Researcher: A glutamate on one of the target's helices meets two of the binder's loops at once. The target is a DUF4116 domain-containing protein from Clostridioides difficile, and the binder is a nanobody.

Target: MLREDIDIDWIKEHPWDLKDAKVQTYEMCIESIKKDGLFLKDIRWDELDFNKEQINNLCLIAVKENGLALEYVKKQTEEICILAIKDSSYSFKYVKEQTPKICSIAVKEDIGALKYVENQTP

Starting nanobody: QVQLVESGGGSVQAGGSLRLSCAASGYTSDDITFGWFRQAPGKEREGVAALSVIIDNTYYADSVKGRFTVSLDNAKNTVYLQMNSLKPEDTALYYCAAKLDFLGGRLDPEKYDYWGQGTQVTVSA

Modeller: That is the target's Glu79, numbering each chain sequentially. Beside it lie the nonpolar Leu60, Ile61 and Leu83, with Glu53, Lys64, Lys86 and Lys101 around them. All the structures and binding changes here are computed, and none is measured.

Researcher: What does Leu103 to Phe, in the binder's CDR3, do to binding?

Modeller: It is predicted to impair binding severely. Leu103 rests against the target's Asn57 and Ile61, while the Phe variant has no reliable pose. A rigid ring may not fit there.

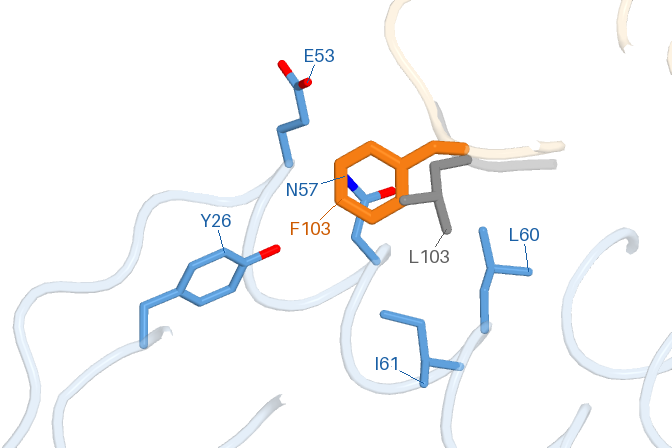
Leu103 to Phe, overlaid on the earlier pose near the target's Asn57, Leu60 and Ile61, with the old side chain gray, the new one orange and target residues blue. Here and below, any dashes link polar atoms that lie close in one sampled model; the description keeps to bonds found in a majority of the models.

Researcher: Is Asp56 to Gly, in CDR2, predicted to give a better binder?

Modeller: No, a comparable one. Asp56 hydrogen-bonds to the target's Lys101 through its backbone, and Gly only grazes that lysine. The bond seems dispensable, and the baseline stays.

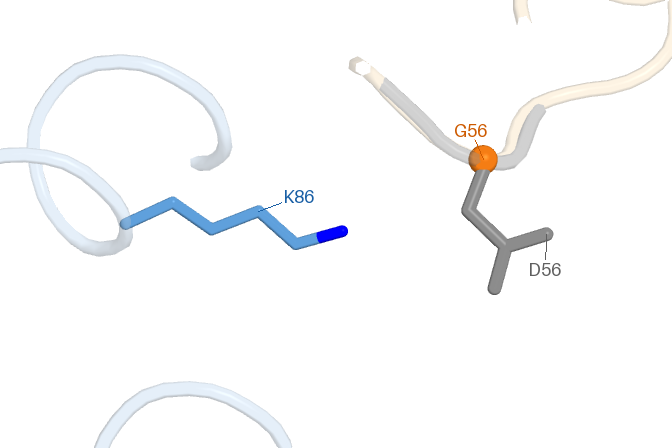
Asp56 to Gly, with the target's Lys86.

Researcher: Does Gly105 to Ile, in CDR3, improve binding?

Modeller: No, it is a predicted regression. Gly105 just brushes the target's Glu53, and with Ile the pose becomes uncertain. The loop may need glycine's small size or backbone freedom.

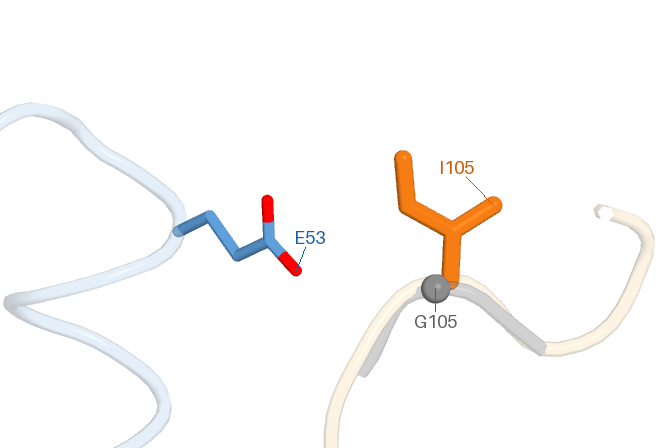
Gly105 to Ile, with the target's Glu53.

Researcher: After Phe102 to Gly, does the nanobody bind more or less avidly?

Modeller: Far less avidly, by prediction. This CDR3 ring lies against the target's Leu60, Ile61, Lys64 and Leu83. Without it no convincing pose emerges, which suggests a hydrophobic anchor.

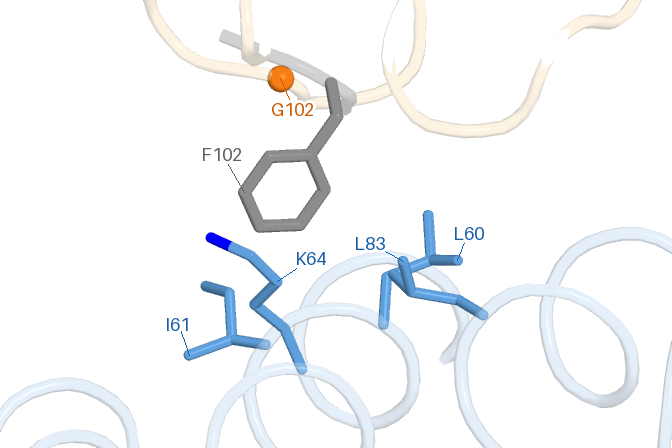
Phe102 to Gly, overlaid on the earlier pose beside the target's Leu60, Ile61, Lys64 and Leu83.

Researcher: Explain what Gly104 to Leu, in the same loop, does.

Modeller: It enhances predicted binding and becomes the baseline. Gly104 offers only a backbone hydrogen bond to the target's Asn57. Leu keeps that and packs against Glu53, Asn56 and Asn57, probably filling unused space. The binder's own Asn57 also gains a hydrogen bond to the target's Glu79.

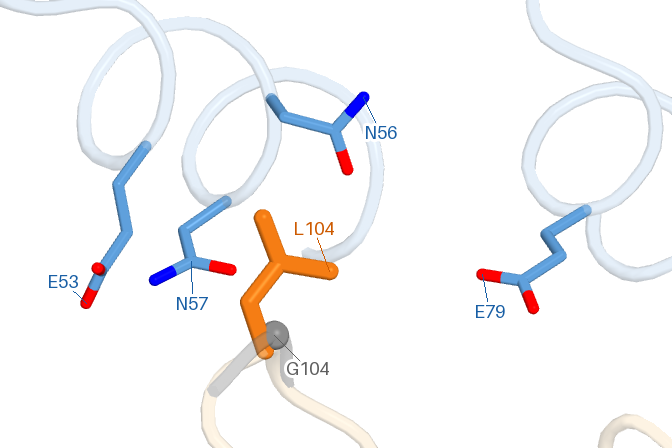
Gly104 to Leu, with the target's Glu53, Asn56, Asn57 and Glu79.

Researcher: Is the Leu103 to Ser variant expected to bind better?

Modeller: No, much worse. Leu103 now touches the target's Asn57, Leu60 and Ile61, and the Ser variant cannot be placed with confidence. A short polar side chain presumably leaves that greasy surface uncovered.

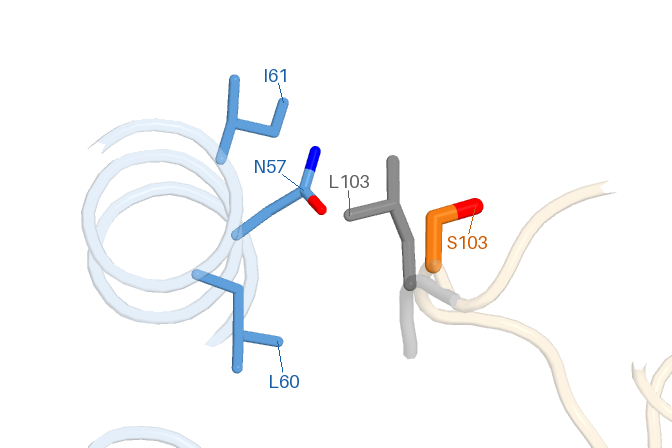
Leu103 to Ser, with the target's Asn57, Leu60 and Ile61.

Researcher: Does Tyr59 to Arg, in CDR2, represent an improvement?

Modeller: No, the prediction is a large regression. Tyr59 both lies against the target's Glu79 and hydrogen-bonds to it. Arg could in principle pair with that acid, yet gives no dependable pose, so the ring's fit may matter more than charge.

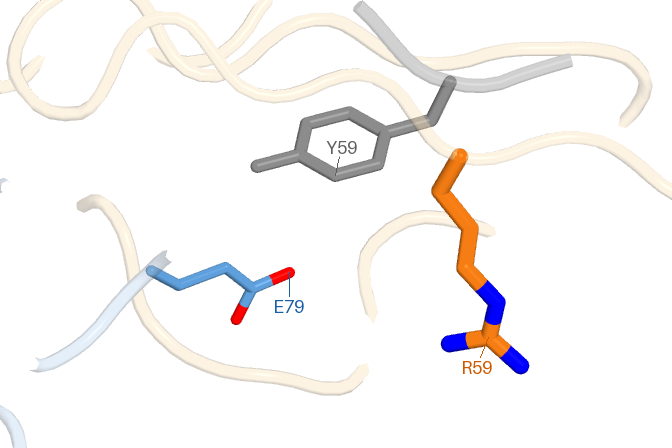
Tyr59 to Arg, with the target's Glu79.

Researcher: With Asp56 to Gly and Leu100 to Asp together, is binding more or less avid?

Modeller: More avid in the model, and both substitutions join the baseline. Position 56 again gives up its backbone bond to the target's Lys101, while the binder's Asn57 gains a hydrogen bond to that lysine. Position 100, in CDR3, has no lasting target contact as either residue. Gly56 alone was neutral on an earlier baseline, but Asp100 is never tested alone, so the credit stays with the pair.

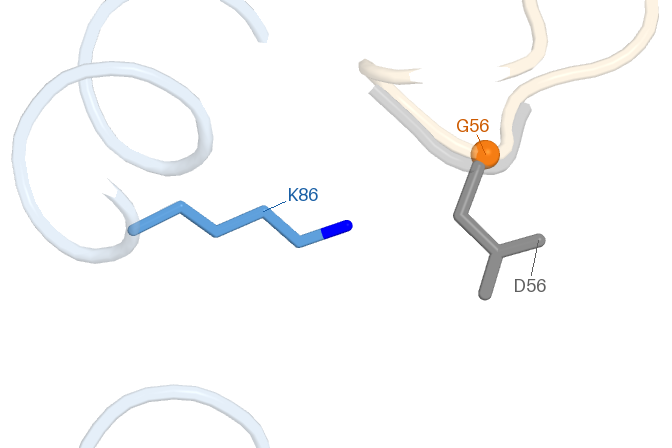
Asp56 to Gly, one of this design's two substitutions, with the target's Lys86.

Researcher: What does Arg106 to Tyr, in CDR3, do to binding?

Modeller: It is computed to enhance binding, and is carried forward. Arg106 forms a salt bridge with the target's Glu79, which Tyr hardly reaches. Meanwhile the binder's Ile55 gains contact with the target's Ile82, and the binder's Asn57 a hydrogen bond to Glu78. The benefit may come indirectly, from CDR2 settling differently.

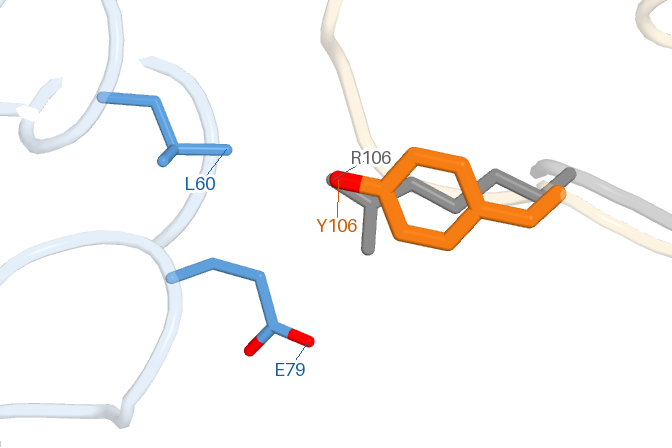
Arg106 to Tyr, with the target's Leu60 and Glu79.

Researcher: Is Ile54 to Val, in CDR2, predicted to be better?

Modeller: No, about the same, so Ile stays. Ile54 touches the target's Lys64 and Leu83. The shorter Val loses Lys64, keeps Leu83 and shows a backbone hydrogen bond to Lys86. The binder's Ile55 also reaches Leu83, perhaps compensating.

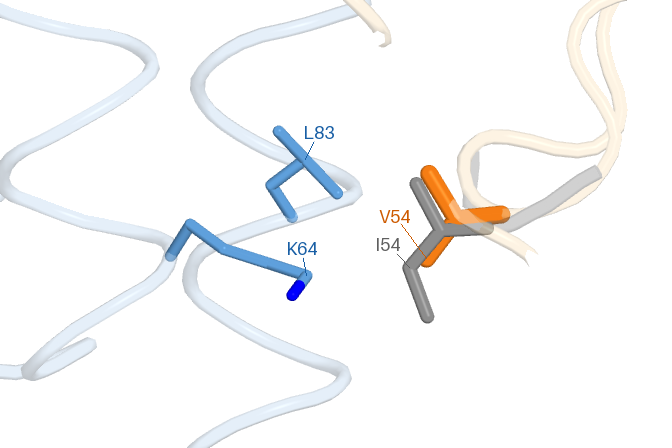
Ile54 to Val, with the target's Lys64 and Leu83.

Researcher: Does Leu103 to Met improve on the baseline?

Modeller: No, it is a modelled regression. Met keeps the target's Asn57 and Ile61 but loses Leu60. Its unbranched chain seems to fill the space less well than leucine's forked tip.

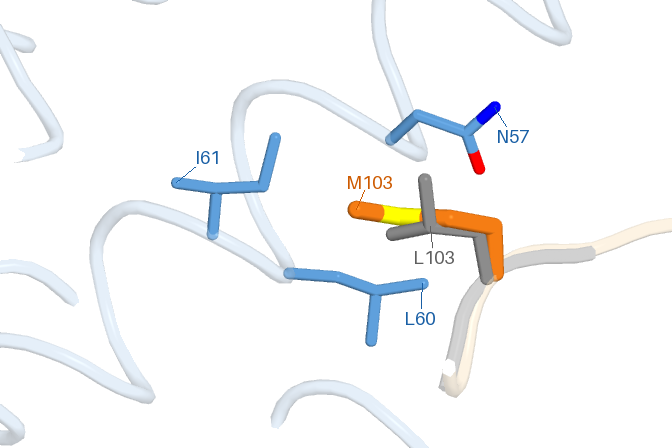
Leu103 to Met, with the target's Asn57, Leu60 and Ile61.

Researcher: After Gly56 to Tyr, does it bind more or less avidly?

Modeller: Less avidly, the prediction suggests. Gly56 only skims the target's Lys86. Tyr restores the backbone bond to Lys101, but the binder's Asn57 loses its bond to the target's Glu78. The bulky ring may disturb its neighbour.

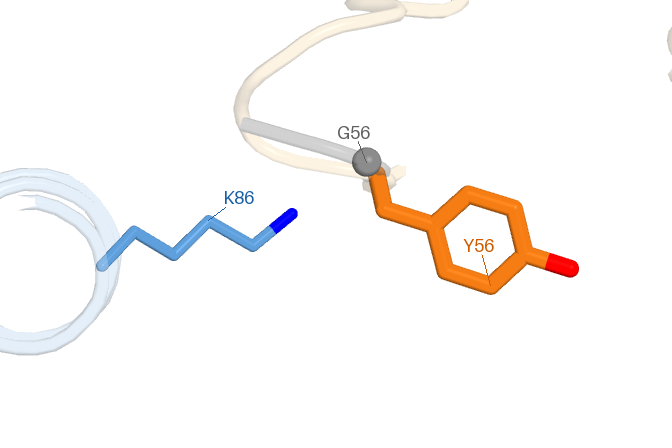
Gly56 to Tyr, with the target's Lys86.

Researcher: Explain the effect of Ile55 to Thr, in CDR2.

Modeller: It impairs predicted binding. Ile55 sits against the target's Glu79 and Ile82, whereas Thr contacts Ile82 and Leu83. It loses Glu79 and brings a hydroxyl toward nonpolar residues, either of which could be costly.

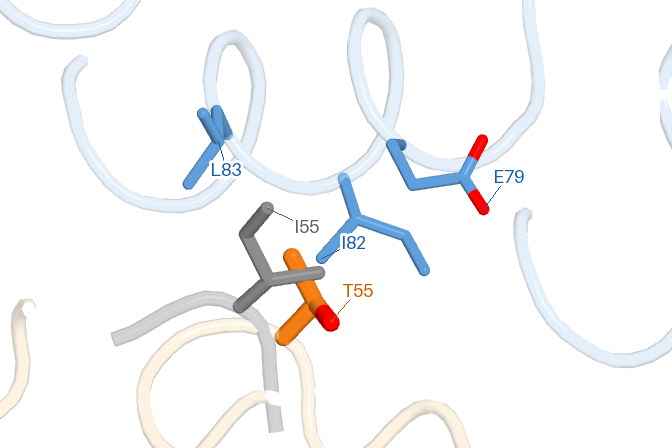
Ile55 to Thr, with the target's Glu79, Ile82 and Leu83.

Researcher: Is Leu103 to Ile expected to give the better binder?

Modeller: No, a far worse one. Ile retains the target's Asn57 but loses both Leu60 and Ile61. It has leucine's size and similar hydrophobicity but branches nearer the backbone, so shape appears decisive.

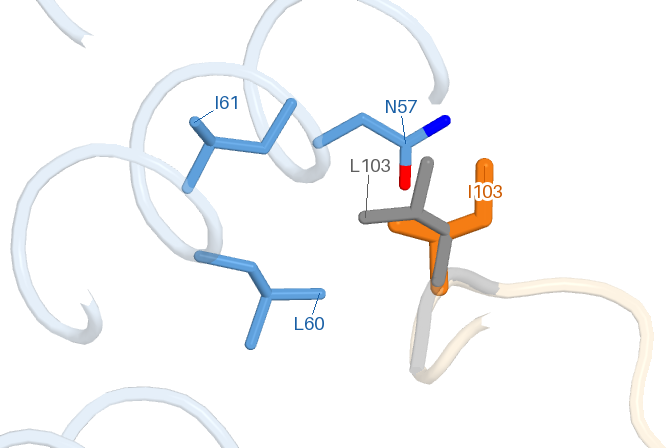
Leu103 to Ile, with the target's Asn57, Leu60 and Ile61.

Researcher: Does Leu104 to Tyr represent an improvement?

Modeller: Yes, a predicted improvement, and it becomes the baseline. Leu104 contacts the target's Glu53 and Asn56, with a backbone bond to Asn57. Tyr keeps these, adds packing against Asn57, Leu60 and Glu79, and hydrogen-bonds to Thr77 and Glu79. A long ring with a polar tip seems to suit this mixed surface.

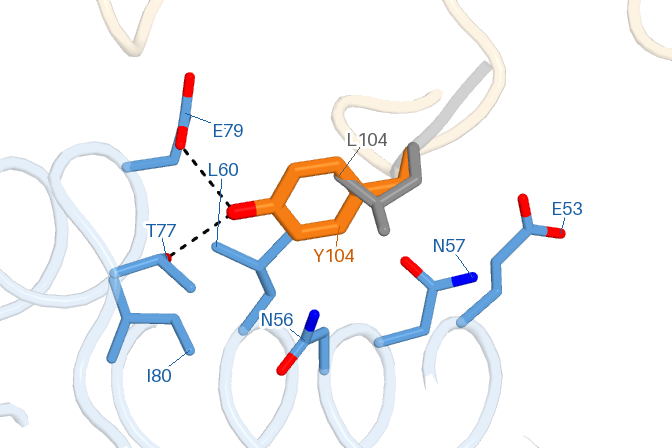
Leu104 to Tyr, with the target's Glu53, Asn56, Asn57, Leu60, Thr77 and Glu79.

Researcher: Which design is best overall?

Modeller: That one, carrying Asp56 to Gly, Leu100 to Asp, Gly104 to Tyr and Arg106 to Tyr. It is predicted to bind far better than the start, with a confidently modelled interface.

Its sequence: QVQLVESGGGSVQAGGSLRLSCAASGYTSDDITFGWFRQAPGKEREGVAALSVIIGNTYYADSVKGRFTVSLDNAKNTVYLQMNSLKPEDTALYYCAAKDDFLYGYLDPEKYDYWGQGTQVTVSA

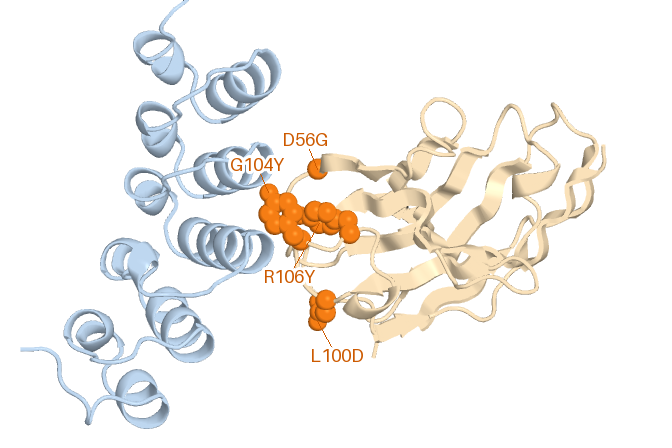
The final complex, with the target pale blue, the binder pale orange and side chains that differ from the start as orange spheres.

Researcher: What does this target want from a binder?

Modeller: The predictions favor a closely fitted hydrophobic core in CDR3: Phe102 and Leu103 against the target's Leu60 and Ile61, with Tyr104 reaching across to Thr77 and Glu79. In CDR2 they favor Ile or Val at 54 and Ile at 55, near the target's Ile82 and Leu83, while Tyr59 and the binder's Asn57 hydrogen-bond to Glu79. That acid seems better served by neutral partners than by Arg at 59 or 106. Salt bridges from the binder's Asp31 to Lys64 and Lys111 to Glu53 persist, though their worth is untested. The predictions argue against stripping the ring from 102, replacing Leu103 even with close relatives, putting polar Thr at 55, or adding bulk at 56 or 105.